Engineer: The binder covers a mostly helical surface on an SCP2 sterol-binding domain-containing protein from Pseudomonadota, where leucines and methionines lie alongside an arginine and an aspartate.

The target sequence is: MSPRELLHQLPSVFNKVAAGPLRCTIQFIASESAYVTVADGTCTVCDGTAPDADLVVTLSDKYLVELLKGKLNPAIGLMLRKLKAEGNLDLGMSLTSLFDFSKL

The starting design, an 89-residue minibinder, is: NKIEEIEDEIEEVEDIKKNTKLVRRSINRLKSRFIKSIKKKNGGKLSKSDIETLQYFKEMKGLPNILEKKAKKNYKKLRKKLRKAKKRQ

Predicted structure:
């Protein structure tokens, strides 16, 4: 399954209780880009580039698959340069609470 | 070029140092917010989920310190190596 296809499965593992009133957009940049929008207890995914992302995560397809399958911790990925992150890093550190990657 | 290789390694170590500082700040901020939210909701009573979340913050707090210490040691070593390489020119 491609990283883009995995990204589109994020809504199925979204934890709306953990998100609460959170409103954000997280851009993923890999060989194919997509962004995740969280708002009003819902999660949607769109291909391409968001007009105003709160967090931009850049990484290889390999590390994106590992991240989405819960095999790469976002904090460790950033510290070891397996991913780059620009913007609101709190969102990046919160990814594992917003999504249950063990179900992907 | 040996000098360029050493300079590239120094840049990588500087990135690790920068990123560990950013992660530490974010984890500390998220932990502080979480503790405040617990105090507001439950008067400080911890659910099982709350205990798991606090353990996560504890584990993630220590890792940046370890990596930063390693990066500082590696930086000093690389700076000495660079000085020696430049003297040979």
């Amino acid at each position: 399954m491609s990283p883009r296809e995995l990204l589109h499965q994020l809504p199925s593992v979204f934890n709306k209780v953990a998100a609460g009133p959170l409103r954000c957009t997280i851009q993923f940049i890999a060989s194919e880009s997509a962004y995740v929008t969280v708002a009003d207890g819902t999660c949607t995914v769109c291909d391409g580039t968001a007009p105003d992302a709160d967090l931009v995560v850049t990484l290889s397809d390999k590390y994106l698959v590992e991240l989405l399958k819960g095999k790469l911790n976002p904090a460790i990925g950033l510290m070891l340069r397996k991913l780059k992150a620009e913007g609101n890093l709190d969102l990046g550190m919160s990814l594992t609470s917003l999504f249950d990657f063990s179900k992907l | 070029n040996k000098i360029e290789e050493i300079e590239d390694e120094i840049e990588e170590v500087e990135d690790i140092k920068k990123n560990t500082k950013l992660v530490r700040r974010s984890i500390n901020r998220l932990k502080s917010r979480f503790i405040k939210s617990i105090k507001k909701k439950n008067g400080g009573k911890l659910s099982k989920s709350d205990i798991e979340t606090l353990q996560y913050f504890k584990e993630m707090k220590g890792l940046p310190n370890i990596l930063e210490k390693k990066a500082k040691k590696n930086y000093k070593k690389l700076r000495k190596k660079l000085r020696k390489a430049k003297k040979r020119q």

How do they fit together?

Analyst: Every structure and outcome here comes from prediction, with no binding measured. The binder's first helix runs from target Arg81, across Leu78 and Met79, to Leu89, Asp90 and Met93. Its second helix covers target Ile76, Met79 and Leu80. Each round makes a mutation in the template, meaning the best design so far, and is compared with it.

Engineer: What happens with L30M, in the first helix?

Analyst: It scores about level with the template, which stays as it is. Methionine lies against target Asp90 and Met93 just as leucine does, although binder Val23 and Ile27 lose touch with Met93. The more flexible hydrophobic side chain seems acceptable without offering an advantage.

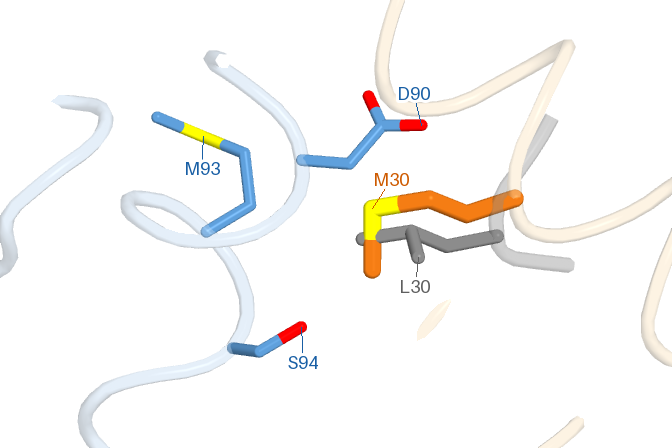
L30M is shown with the old side chain in gray, the new one in orange, and target Asp90, Met93 and Ser94 in blue. Only one of the repeated predictions is pictured each time, with dashes for its possible hydrogen bonds; only those that persist from model to model count as bonds in the text.

Engineer: And V23M, in the same helix?

Analyst: That is predicted to destabilize the complex severely. Binder Val23 nestles among target Leu78, Met79 and Met93, whereas the methionine variant cannot be placed reliably on the target. Both residues are hydrophobic, so the likely problem is fitting a longer side chain into a space suited to compact valine.

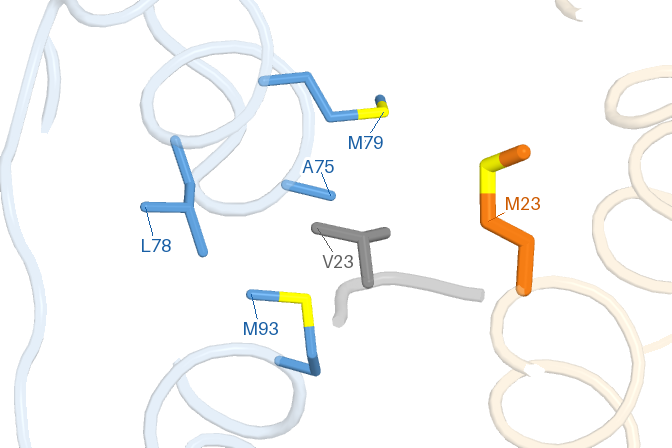
V23M is laid onto the earlier design's pose, beside target Ala75, Leu78, Met79 and Met93.

Engineer: How does its neighbor respond to L22M?

Analyst: The prediction is essentially unchanged, and Leu22 stays. Either side chain rests against target Leu89. This position probably has more room than position 23, so a different hydrophobic shape can do the same job.

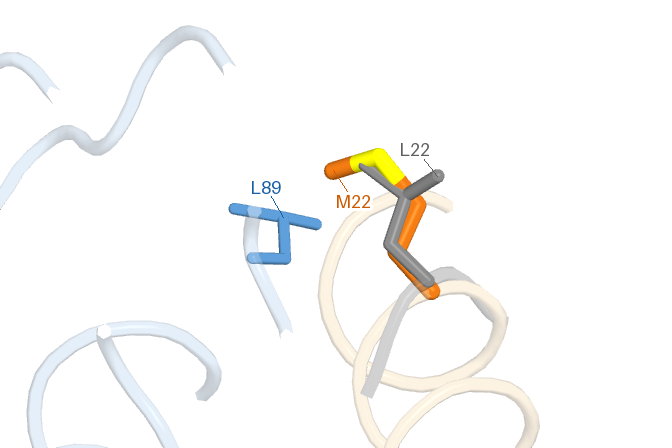
L22M is shown next to target Leu89.

Engineer: What about I16V, earlier in that helix?

Analyst: It scores neither clearly above nor clearly below the template, so it is not adopted. Valine is one carbon smaller than isoleucine but still meets target Arg81, suggesting that the extra carbon contributes little.

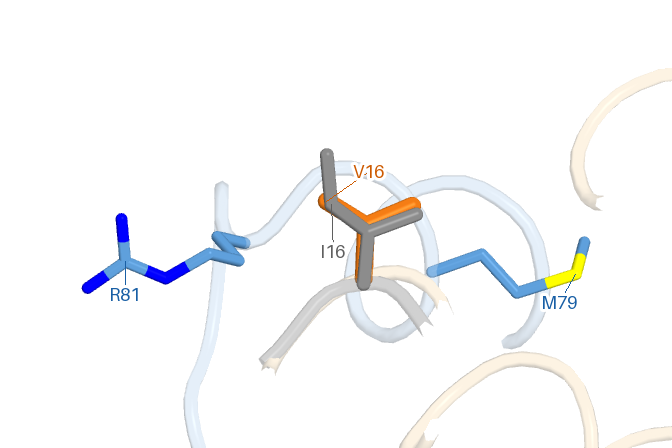
I16V is shown with target Met79 and Arg81.

Engineer: What does R29E do?

Analyst: The variant is predicted to bind far more weakly. Binder Arg29 forms a salt bridge from the first helix to target Asp90, and with glutamate there is no dependable bound arrangement. A reasonable inference is that the reversal replaces attraction with repulsion between acidic side chains.

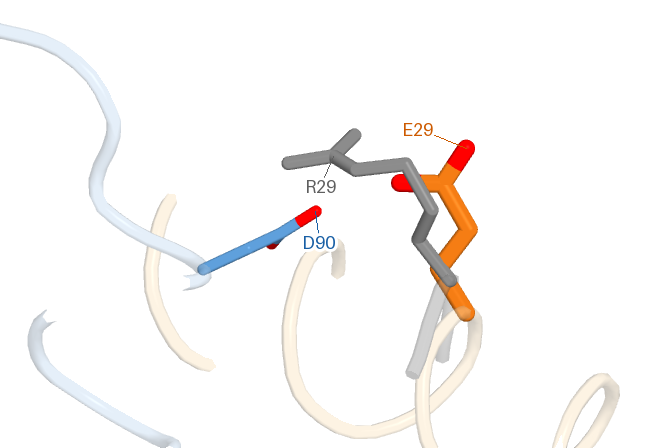
R29E is shown with target Asp90.

Engineer: Over on the second helix, how does L67I fare?

Analyst: It is predicted to stabilize the complex and becomes the new template. Binder Ile67 sits against target Met79 and Leu80, the same partners leucine has, so the contacts alone do not explain the gain. Isoleucine branches closer to the backbone, which may suit the shape of this hydrophobic patch.

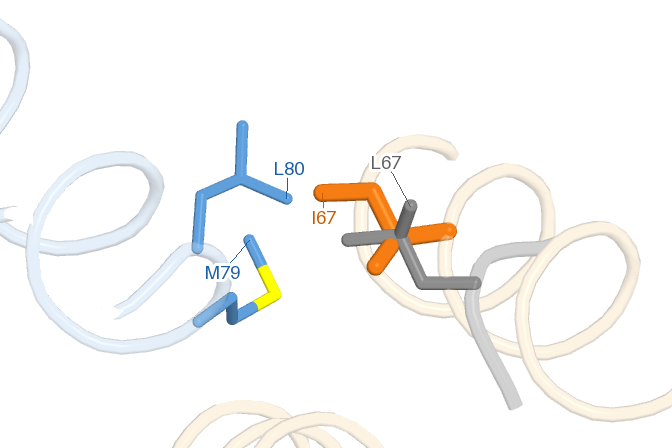
L67I is shown beside target Met79 and Leu80.

Engineer: With Ile67 in place, what comes of S26R?

Analyst: It scores far below the template. Binder Ser26, on the first helix, makes a hydrogen bond to target Asp90, while arginine only grazes Leu89, Asp90 and Met93. A positive charge near aspartate can look attractive, but a salt bridge needs suitable geometry, and arginine is probably too long for this spot.

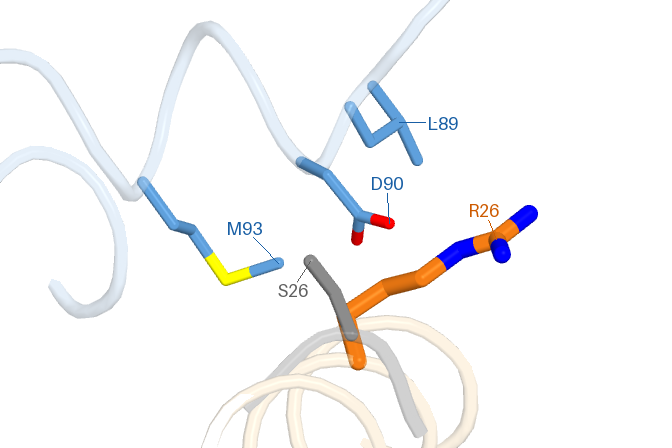
S26R is shown with target Leu89, Asp90 and Met93.

Engineer: What is the outcome for N19E?

Analyst: Much weaker binding is predicted. Binder Asn19, in the first helix, lies against target Leu78 and hydrogen-bonds to its backbone, but the glutamate variant has no trustworthy placement. Asparagine's amide can donate a hydrogen bond to a backbone carbonyl. Charged glutamate cannot, and it is also longer, so either difference could be responsible.

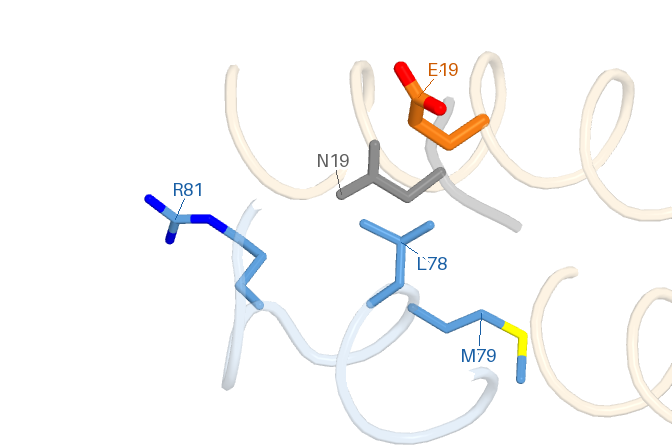
N19E is laid onto the earlier design's pose, with target Leu78, Met79 and Arg81.

Engineer: Back at position 26, how does S26T compare?

Analyst: It scores below the template, though less drastically than arginine. Threonine touches target Leu89, Asp90 and Met93 but lacks serine's hydrogen bond to Asp90. Elsewhere, binder Asn19 gains contact with target Met79, and binder Val23 loses Met93. The added methyl may disturb the fit and misdirect the hydroxyl. Both replacements lose the hydrogen bond, which points to its value, and Ser26 stays.

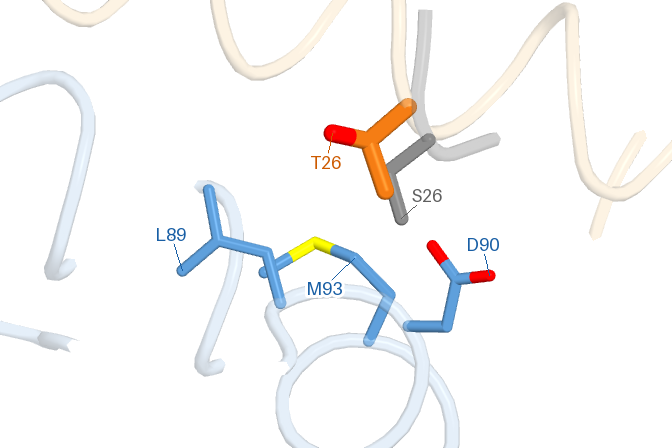
S26T is shown among target Leu89, Asp90 and Met93.

Engineer: And D15E, in the first helix?

Analyst: There is no appreciable change in predicted stability, so the template keeps Asp15. Glutamate preserves both the packing and the salt bridge with target Arg81. That long arginine sits in a loop and can presumably adjust to either length of acid.

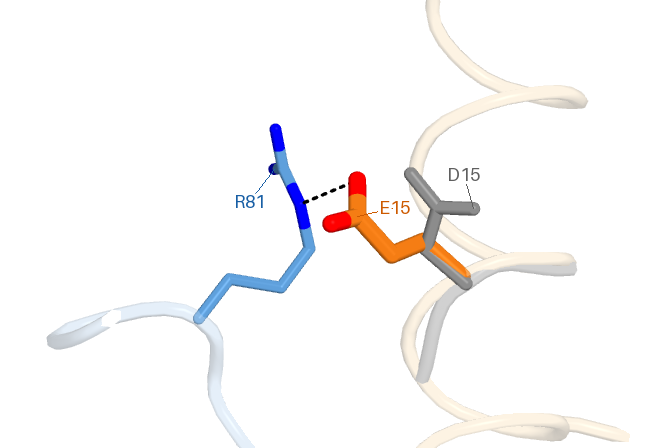
D15E is shown beside target Arg81.

Engineer: How does the round with N19L turn out?

Analyst: This mutation is predicted to destabilize the complex greatly, and no convincing binding mode emerges. Leucine is close to asparagine in size, but its side chain cannot hydrogen-bond to the backbone of target Leu78. Taken with N19E, this suggests that the position depends on the amide's hydrogen bond, for which neither an acid nor hydrophobic bulk substitutes.

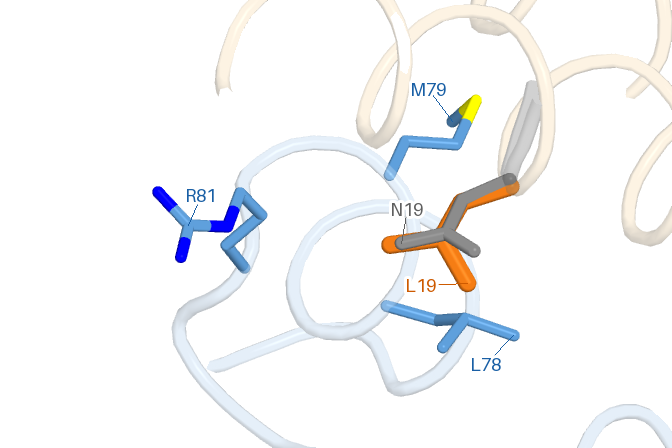
N19L is laid onto the earlier design's pose, near target Leu78, Met79 and Arg81.

Engineer: What about the charge reversal E12K?

Analyst: It scores about the same as the template and is not carried forward. Binder Glu12, early in the first helix, leans on target Arg81 and forms a salt bridge with it. Lysine keeps the contact while bringing like charges together. That salt bridge appears dispensable, perhaps because binder Asp15 is also available to pair with Arg81.

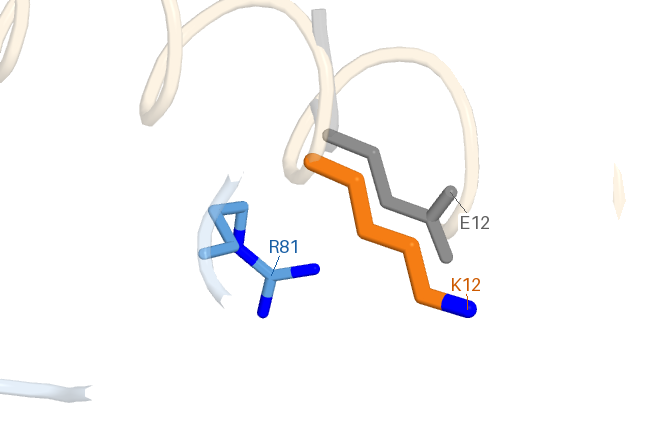
E12K is shown next to target Arg81.

Engineer: Returning to the second helix, what does I67N give?

Analyst: It is predicted to bind more weakly, so Ile67 remains. Isoleucine reaches target Met79 and Leu80, whereas asparagine keeps only Met79. A polar amide is probably a poor partner for this greasy patch, which both leucine and isoleucine cover more fully.

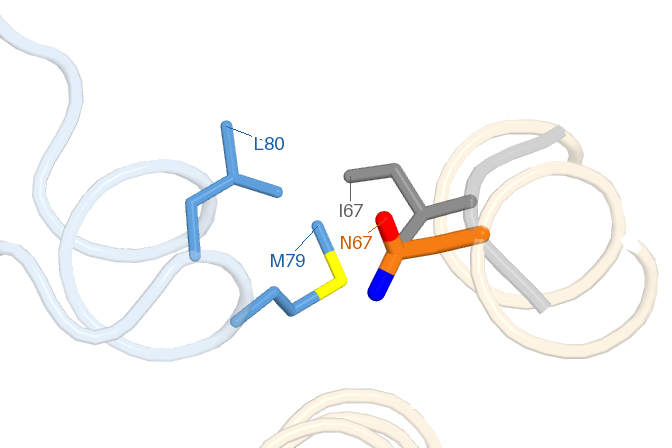
I67N is shown with target Met79 and Leu80.

Engineer: And P64S, about a turn away?

Analyst: It scores above the template and takes its place. Binder Pro64 rests on target Met79, which serine hardly brushes, but a hydrogen bond appears between binder Tyr56 and Asn73 in a target loop. Proline constrains a helix and lacks a backbone hydrogen-bond donor. Replacing it may let the second helix settle differently, bringing a benefit some distance from the mutation.

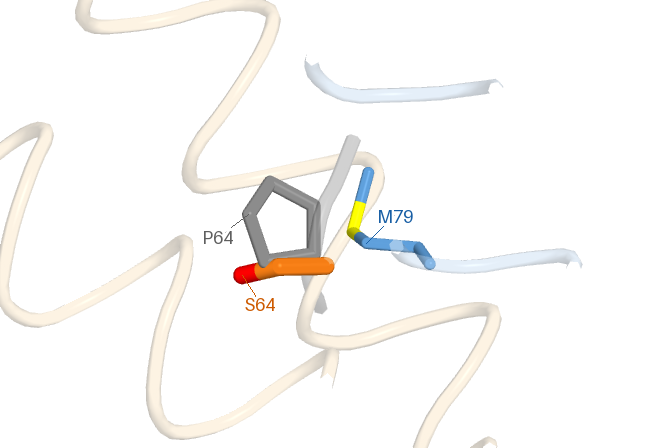
P64S is shown beside target Met79.

Engineer: On the template carrying P64S/L67I, what is the effect of L30K?

Analyst: The prediction is a less stable complex, and Leu30 is retained. Leucine lies against target Asp90 and Met93. Lysine keeps Met93 and hydrogen-bonds to target Ser94, but makes no salt bridge with Asp90. Binder Val23 and Ile27 also lose Met93, yet they do so with L30M at no evident cost. The likelier explanation is that position 30 prefers a hydrophobic side chain to a charged one.

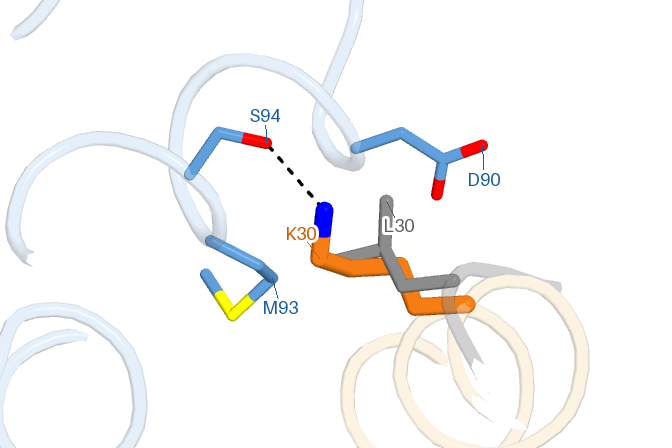
L30K is shown with target Asp90, Met93 and Ser94.

Engineer: Where does E12Q land?

Analyst: Roughly even with the template, which keeps Glu12. Glutamine stays against target Arg81 without the salt bridge. Since acidic, neutral and basic side chains fare alike here, charge at this position seems to matter little.

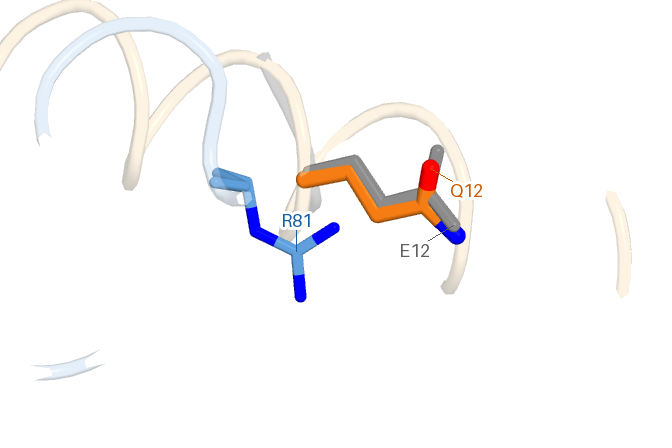
E12Q is shown with target Arg81.

Engineer: Which design comes out best overall?

Analyst: The one carrying P64S/L67I, both in the second helix. It scores far above the starting design, and its interface is predicted with confidence.

Its sequence is: NKIEEIEDEIEEVEDIKKNTKLVRRSINRLKSRFIKSIKKKNGGKLSKSDIETLQYFKEMKGLSNIIEKKAKKNYKKLRKKLRKAKKRQ

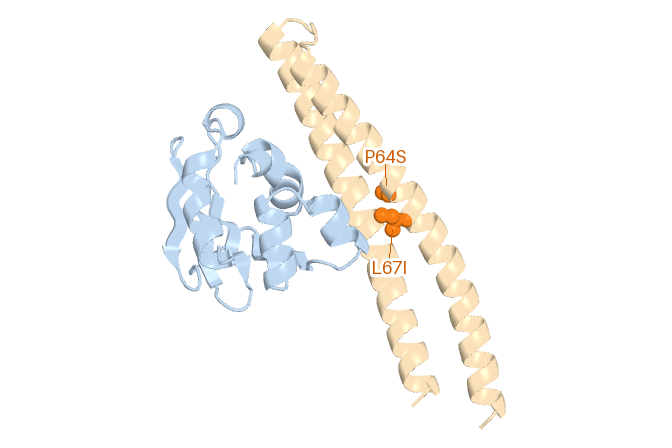
The whole final complex is shown with the target in pale blue, the binder in pale orange, and the side chains changed by P64S/L67I as orange spheres.

Engineer: So what does this target want from a binder?

Analyst: The predictions favor a close fit along the binder's first helix. That means an amide at Asn19 for the backbone of target Leu78, and compact, hydrophobic Val23 among target Ala75, Leu78, Met79 and Met93. Target Asp90 is best served by a small hydroxyl at Ser26 and a positive charge at Arg29. Binder Arg33 also pairs with it, though no mutation tests that contribution. Position 30 favors leucine or methionine against target Met93.

On the second helix, they favor isoleucine at 67 against target Met79 and Leu80, and serine over proline at 64. In that arrangement, binder Tyr56 reaches target Asn73, while binder Met60 and Leu63 cover target Ile76. Binder positions 12, 15 and 16 around target Arg81, and 22 beside target Leu89, tolerate the replacements tried.

The changes to avoid most, by these predictions, are long side chains at 23 or 26, loss of the amide at 19, and an acid at 29. Threonine at 26, lysine at 30 and asparagine at 67 carry smaller but clear predicted costs.